Interviewer: A proline sits in a helix at this site, with arginines around it. The target is a metalloregulator ArsR/SmtB family transcription factor from Solirubrobacter, and the design is a 93-residue minibinder.

The target sequence is: MEVFAALSDPTRRALVSRLAYGPATAGQLADLAAMSRPAVSQHLRILREARAIRGVREGKFIWYELEGTALVEAEHWLRELTERWAVAPTRRVPHPRHKESV

The starting binder is: SEREEIIERILRYLAALLREFIRRGLVSPEKAASYLRDYESMLRSASSWKEVKQVLLSMGDFLESEFGYLAELDPEYRSFEEYLGEKAREEAQ

The two are predicted to dock like this:
């Protein structure tokens, strides 16, 4: 999933976390993250292409907000993984195709 | 190289826009120089055509958010976007 690559960067995780509280402009996010406008714009483009956020033009600003498609898919996959692990047997099961001669 | 050539053209394009924004009083020369250095660094650090295109697209977003400049209506910007799109698709094949 492309969203995991996008969220591998701690700055992008912080931006997404901020947007969970409501929309923000690139300038507001740059101020929060103490980054230049070009630098934050690059992070936002990466997040948008991963479909973790979307931009909506409203007046003279682009407002960024969370977009649920990729984040919900990632959450679902992680939930399935942890649920299966929580009920998985702890017993080691050797691969049967292979004779071990020790 | 072909990638170095397009990067230089993109930077000249950005520099020309920033000079006009300075003339209009929309940005200081010091800030404009800083923006140009940031984009040069990002473009030259790109390791693929896809990454170069991502930087260009982020530059368009930046121009709109900072200056109200609608880069996607600019034929020169669109020509960069189209060229980089072709290169990125060829790279991905």
């Amino acid at each position: 999933m492309e969203v995991f690559a996008a969220l591998s960067d701690p700055t992008r995780r912080a931006l997404v976390s901020r947007l969970a509280y409501g929309p923000a402009t690139a300038g507001q996010l740059a101020d929060l993250a103490a980054m230049s406008r070009p630098a934050v714009s690059q992070h936002l483009r990466i997040l948008r292409e991963a479909r973790a956020i979307r931009g909506v033009r409203e007046g003279k600003f682009i407002w960024y907000e969370l977009e649920g498609t990729a984040l919900v898919e990632a959450e679902h996959w992680l939930r399935e993984l942890t649920e299966r692990w929580a009920v998985a047997p702890t017993r080691r099961v050797p691969h049967p195709r292979h004779k071990e001669s020790v | 190289s072909e990638r170095e050539e397009i990067i230089e053209r993109i930077l000249r394009y950005l520099a020309a826009l920033l000079r006009e924004f300075i003339r209009r009083g929309l940005v200081s020369p010091e800030k404009a120089a800083s923006y140009l250095r940031d984009y040069e660094s990002m473009l030259r650090s790109a390791s693929s055509w896809k990454e170069v295109k991502q930087v260009l697209l982020s530059m368009g977003d930046f121009l709109e958010s900072e200056f109200g400049y609608l880069a996607e209506l600019d034929p020169e910007y669109r020509s960069f976007e189209e060229y980089l799109g072709e290169k990125a698709r060829e790279e991905a094949q």

How do they meet?

Designer: Every structure and outcome here is computed, with no lab measurement behind it. That proline, target Pro38, lies against Tyr35, Asp38, Tyr39 and Met42 of the binder's second helix and Phe62 of its third. The third helix also presents acidic side chains to target arginines. Each variant is compared with the parent sequence, meaning the best design so far.

Interviewer: Is p.Leu57His + p.Asp61Trp predicted to improve binding, or is it a liability?

Designer: It's a major liability. In the parent, binder Leu57 rests against target Arg45, and binder Asp61 forms salt bridges with target Arg45 and Arg48. The variant has no reliable placement. Trading a carboxylate for a bulky ring may explain that, but either substitution could contribute.

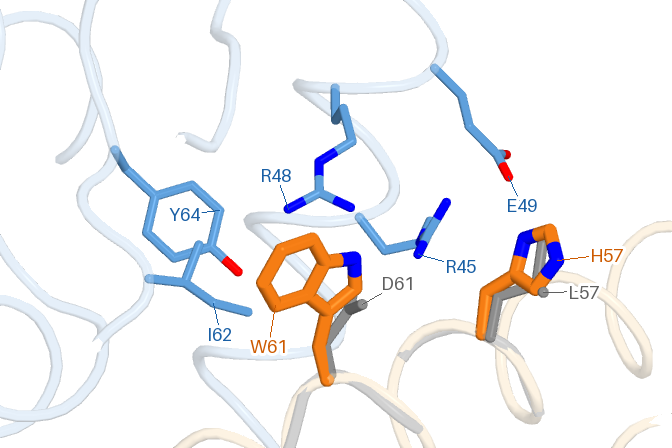
Here p.Leu57His + p.Asp61Trp is overlaid on the parent's pose near target Arg45 and Arg48, with old side chains gray, new ones orange and target residues blue. In every panel, a dashed line is a polar contact in that particular model; the description keeps to bonds found in a majority of the models.

Interviewer: Label p.Glu4Ser as gain, loss or neutral for predicted binding.

Designer: Neutral. Neither side chain keeps a steady hold on the target from this spot in the binder's first helix, and the parent sequence stays.

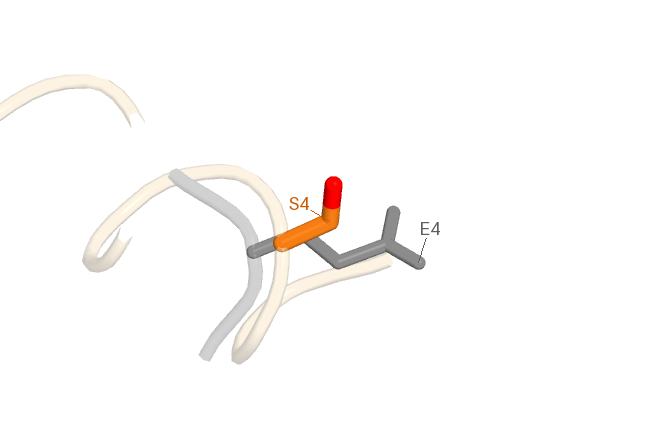
The p.Glu4Ser site is shown, with no target residue near enough to draw.

Interviewer: Would p.Ser58Ile + p.Phe62Tyr be expected to bind better or worse than the parent?

Designer: Far worse. Binder Ser58 hydrogen-bonds to target Gln42 and nestles against it and Arg45, while binder Phe62 covers target Arg37 and Pro38. The variant cannot be placed with confidence. Both side chains grow, so crowding is plausible, though their effects aren't separated.

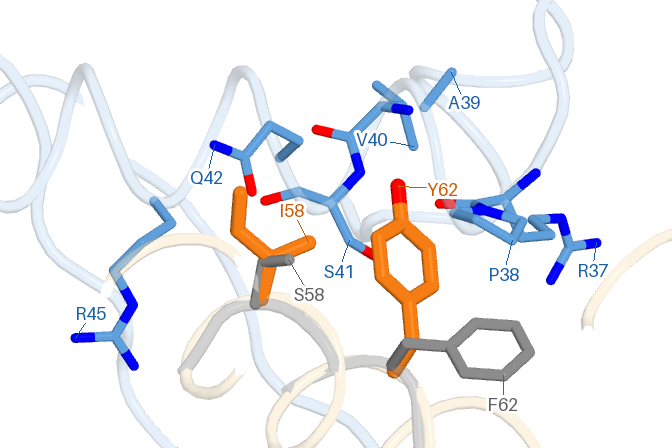
The p.Ser58Ile + p.Phe62Tyr variant is overlaid on the parent's pose beside target Arg37, Pro38, Gln42 and Arg45.

Interviewer: How does p.Val55Ile + p.Tyr77Phe stack up against the parent on predicted binding?

Designer: Ahead of it, and both substitutions carry forward. Binder position 55, in the third helix, only grazes target Gln42 before and after. Position 77, in the binder's fourth helix, has no lasting target contact either way. The contacts don't explain the gain, and neither substitution can claim it alone.

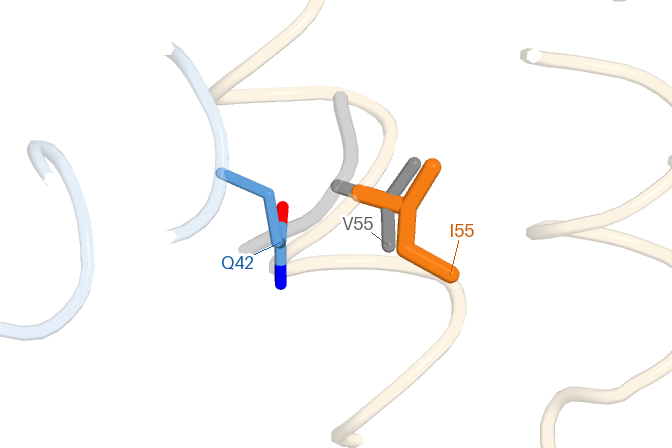
The p.Val55Ile substitution appears beside target Gln42.

Interviewer: Does p.Ser58His tighten or loosen the modelled complex?

Designer: It loosens it greatly, leaving no dependable arrangement. The binder's small serine sits close against target Gln42 and Arg45, and I infer that an imidazole ring doesn't fit there.

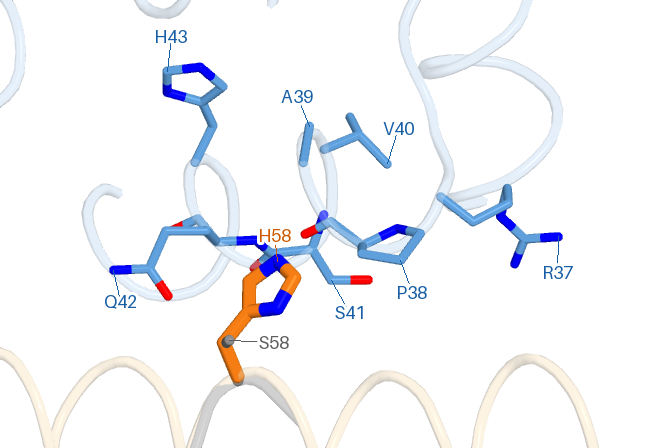
The p.Ser58His variant is overlaid on the parent's pose near target Pro38, Ser41 and Gln42.

Interviewer: Can you tell me whether p.Asp61Asn + p.Glu64Tyr improves or worsens predicted binding?

Designer: Worsens it sharply. Binder Asp61 pairs with target Arg45 and Arg48. A turn along the helix, binder Glu64 forms a salt bridge with target Arg57 and leans on target Ile62. The variant's placement is uncertain, probably because it removes negative charge facing a positive surface.

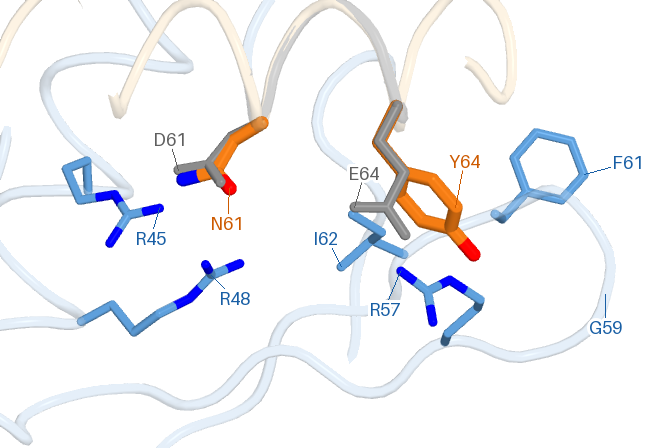
The p.Asp61Asn + p.Glu64Tyr variant is overlaid on the parent's pose by target Arg45, Arg48 and Arg57.

Interviewer: Is p.Ser65Asn predicted to improve binding, or is it a liability?

Designer: It improves predicted binding and joins the parent sequence. Binder Ser65, in the third helix, only brushes target Ala26 and Lys60. Asparagine settles against target Ala26 and Ile62 and hydrogen-bonds to the latter's backbone. The longer amide seems to span a gap that serine cannot.

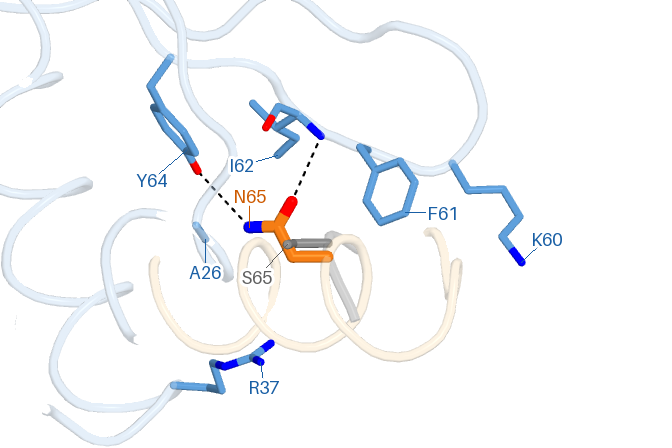
The p.Ser65Asn substitution appears with target Ala26, Lys60, Ile62 and Tyr64.

Interviewer: Label p.Asp61Ser as gain, loss or neutral for predicted binding.

Designer: A large loss, with no trustworthy pose remaining. This isolates binder Asp61. Serine is shorter and uncharged, which suggests that the salt bridges to target Arg45 and Arg48 anchor the interface.

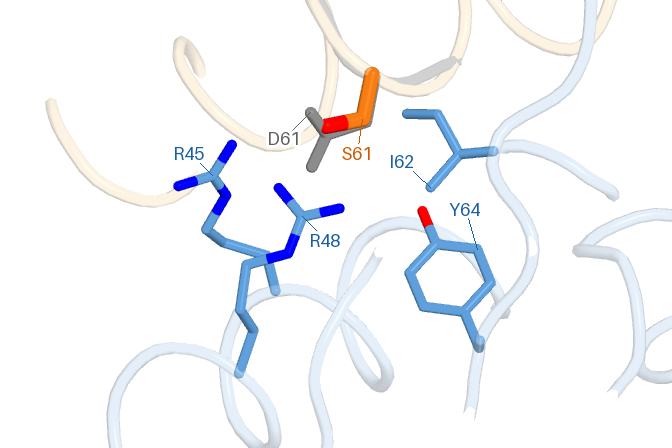
The p.Asp61Ser variant is overlaid on the parent's pose beside target Arg45 and Arg48.

Interviewer: Would p.Ser58Ala + p.Glu64Lys be expected to bind better or worse than the parent?

Designer: Far worse, and its placement is unreliable. Alanine lacks the hydroxyl that bonds to target Gln42, while lysine puts positive charge where glutamate pairs with target Arg57. Repulsion is a reasonable suspect, but the pair doesn't establish it.

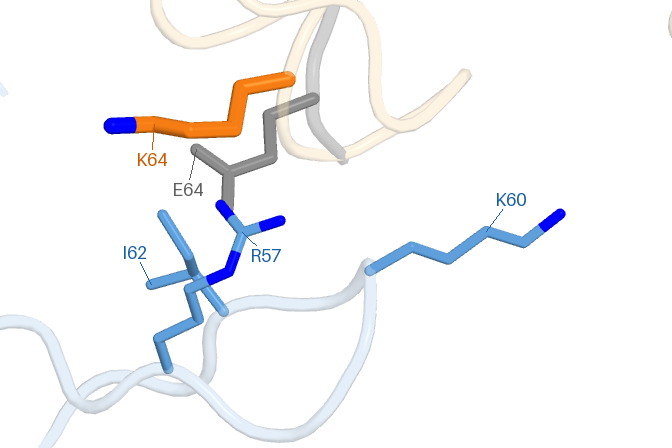
The p.Glu64Lys substitution appears with target Arg57, Lys60 and Ile62.

Interviewer: How does p.Leu57Phe + p.Asp61Pro stack up against the parent on predicted binding?

Designer: Far behind it, with no convincing complex. A larger ring replaces the leucine against target Arg45, and the carboxylate serving target Arg45 and Arg48 disappears. Proline may also distort the binder's third helix.

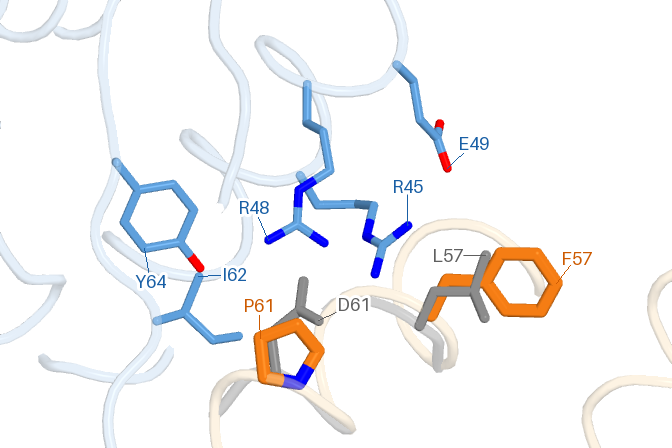
The p.Leu57Phe + p.Asp61Pro variant is overlaid on the parent's pose near target Arg45, Arg48 and Glu49.

Interviewer: Does p.Tyr35Phe + p.Leu70Phe tighten or loosen the modelled complex?

Designer: It loosens it greatly. In the parent, binder Tyr35 lies on target Pro38, and Leu70, in a binder loop, just reaches target Arg57. The variant has no reliable pose. One site loses a hydroxyl and the other gains bulk, but these contacts don't explain so large a drop.

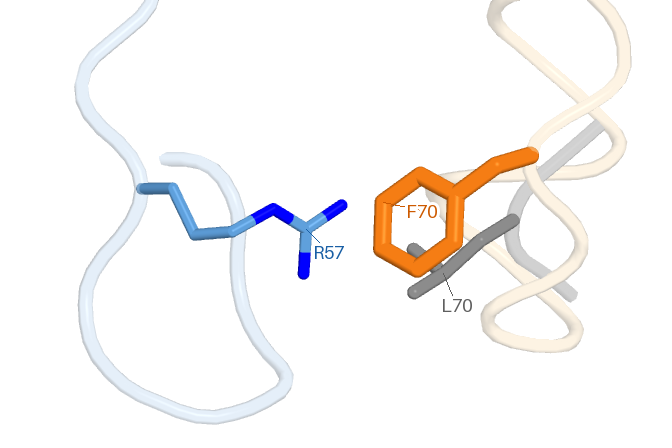
The p.Leu70Phe substitution appears beside target Arg57.

Interviewer: Can you tell me whether p.Ser58Gly improves or worsens predicted binding?

Designer: Improves it, so glycine carries forward. It gives up serine's hydrogen bond to target Gln42 and only skims target Ser41, Gln42 and Arg45. Hydrogen bonds also disappear between binder Gln54 and target Gln42, and between binder Asn65 and the target Ile62 backbone. Given the histidine result, I infer that room matters more here than those bonds do.

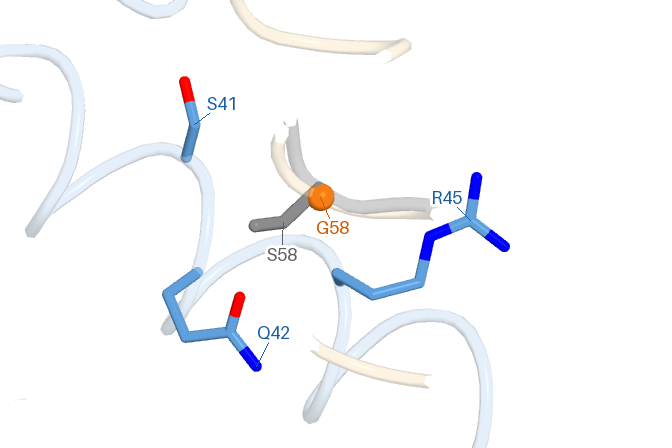
The p.Ser58Gly substitution appears with target Ser41, Gln42 and Arg45.

Interviewer: Is p.Asp38Ser + p.Leu57Arg predicted to improve binding, or is it a liability?

Designer: It's a severe liability, leaving the binder's position uncertain. Binder Asp38 hydrogen-bonds to target Ser36 and touches target Pro38, and serine may be too short for that. Arginine at binder position 57 could repel target Arg45, which leucine rests against. Either could be responsible.

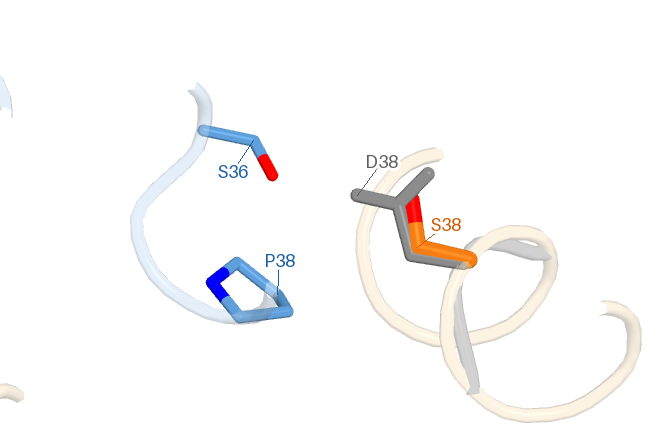
The p.Asp38Ser substitution is overlaid on the parent's pose beside target Ser36 and Pro38.

Interviewer: Label p.Tyr35Trp + p.Ile55Gln as gain, loss or neutral for predicted binding.

Designer: Loss. Tryptophan keeps tyrosine's contact with target Pro38 and adds target Arg37. Binder Ile55 by now lies against target Gln42, as does its glutamine replacement. The contacts don't account for the decline, but they show that touching more of the target need not help.

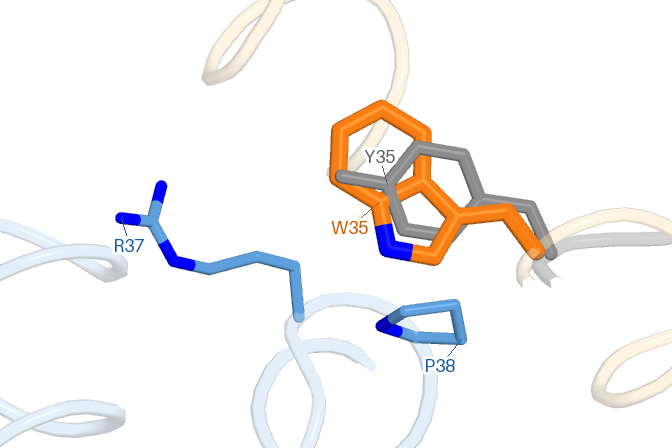
The p.Tyr35Trp substitution appears with target Arg37 and Pro38.

Interviewer: Would p.Glu72Tyr be expected to bind better or worse than the parent?

Designer: Far worse. Glu72, in a binder loop, forms a salt bridge with target Arg57, whereas tyrosine hydrogen-bonds to target Arg45. That new bond apparently cannot replace the charge pair.

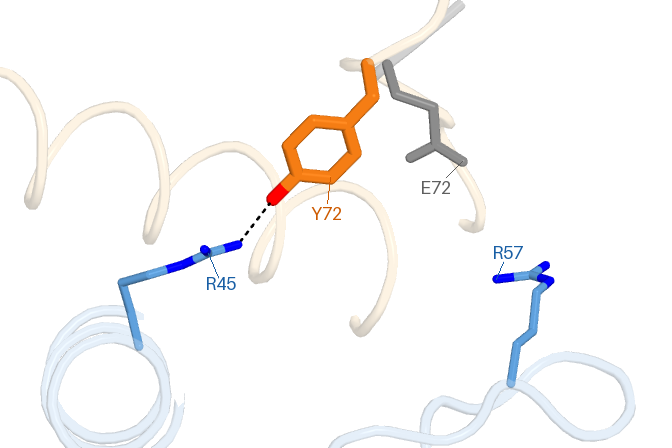
The p.Glu72Tyr substitution appears with target Arg45 and Arg57.

Interviewer: How does p.Leu57Lys + p.Glu64Gln stack up against the parent on predicted binding?

Designer: Far behind it, with no dependable placement. Lysine replaces the leucine against target Arg45, and glutamine neutralizes a partner of target Arg57. Both make this binder face more positive, which probably suits the arginines poorly.

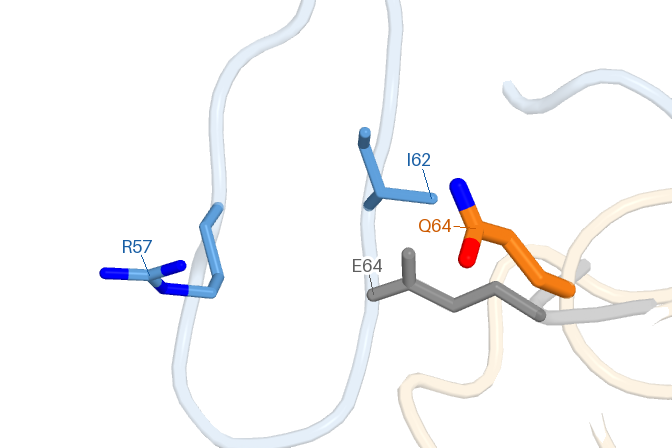
The p.Glu64Gln substitution appears beside target Arg57 and Ile62.

Interviewer: Does p.Gln54Phe tighten or loosen the modelled complex?

Designer: It loosens it. Binder Gln54, in the third helix, touches target Ile46 and hydrogen-bonds to target Glu49. Phenylalanine spreads over target Arg45, Ile46 and Glu49 without that bond. Elsewhere, binder Tyr35 reaches target Arg37, and binder Tyr39 and the Ile55 backbone gain hydrogen bonds to target Gln42. Even so, an amide seems to suit these charged neighbours better than a nonpolar ring.

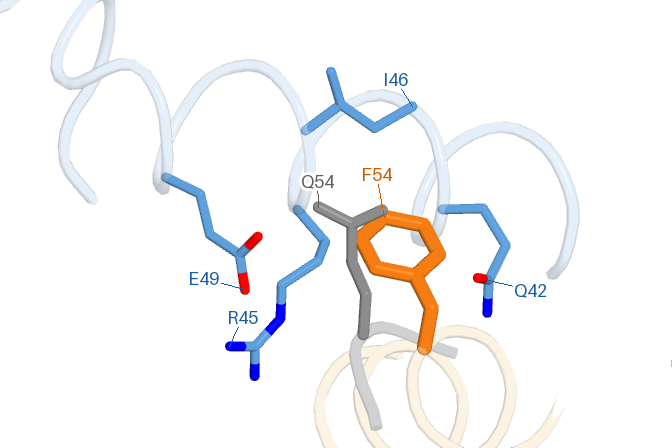
The p.Gln54Phe substitution appears with target Gln42, Arg45, Ile46 and Glu49.

Interviewer: Can you tell me whether p.Asn65Asp improves or worsens predicted binding?

Designer: Neither; it looks neutral, so asparagine stays. Both side chains touch target Ala26 and hydrogen-bond to target Tyr64. Aspartate adds contact with target Ile62, while binder Glu66 loses its packing against target Arg37. Shape and hydrogen bonding may matter more than charge here.

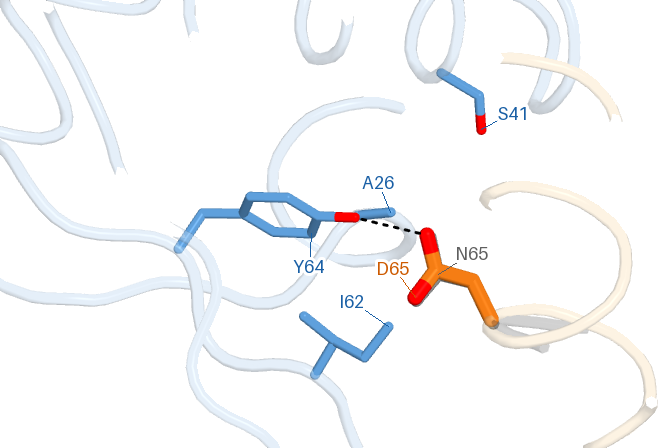
The p.Asn65Asp substitution appears with target Ala26, Ile62 and Tyr64.

Interviewer: Is p.Gly58Asp + p.Asp61Ile predicted to improve binding, or is it a liability?

Designer: It's a major liability, with no credible pose. Isoleucine cannot form the salt bridges to target Arg45 and Arg48. An aspartate at binder position 58 doesn't compensate, and may crowd the spot where glycine skims target Ser41, Gln42 and Arg45.

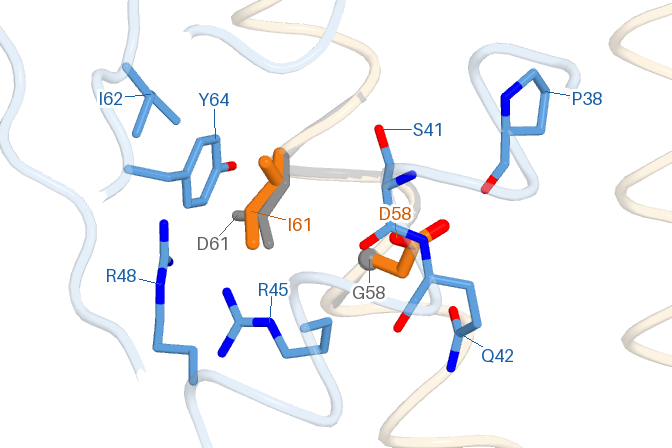
The p.Gly58Asp + p.Asp61Ile variant is overlaid on the parent's pose near target Gln42, Arg45 and Arg48.

Interviewer: Which design comes out best overall?

Designer: The one carrying p.Val55Ile + p.Ser58Gly + p.Ser65Asn + p.Tyr77Phe. Its predicted binding is far better than the starting design's, and its interface is modelled with confidence.

Its sequence is: SEREEIIERILRYLAALLREFIRRGLVSPEKAASYLRDYESMLRSASSWKEVKQILLGMGDFLENEFGYLAELDPEFRSFEEYLGEKAREEAQ

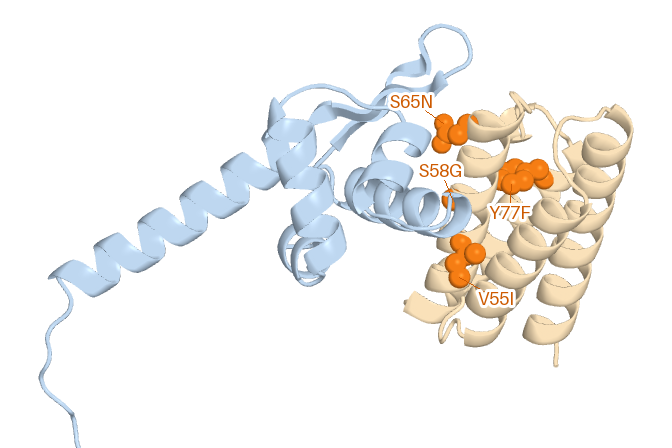
The whole final complex shows the target in pale blue and the binder in pale orange, with side chains that differ from the start as orange spheres.

Interviewer: What does this target want from a binder?

Designer: The predictions favor acidic side chains facing its arginines. Single substitutions support binder Asp61 opposite target Arg45 and Arg48, and binder Glu72 opposite target Arg57. Binder Glu64 and Glu66 pair with target Arg57 and Arg37 respectively, though neither is tested alone.

Around target Pro38, the favored design keeps the binder's aromatic and nonpolar cover of Tyr35, Tyr39, Met42 and Phe62, with binder Asp38 bonding to target Ser36. Along the binder's third helix, the predictions favor a hydrogen-bonding glutamine at 54, glycine at 58, and asparagine or aspartate at 65. Binder Ile55 and Leu57 lay nonpolar surface against target Gln42 and Arg45, though the evidence for each comes only from paired substitutions.

They argue against stripping negative charge from this face, adding positive charge near the arginines, putting bulk at binder position 58, or trading a well-matched polar side chain for an aromatic ring.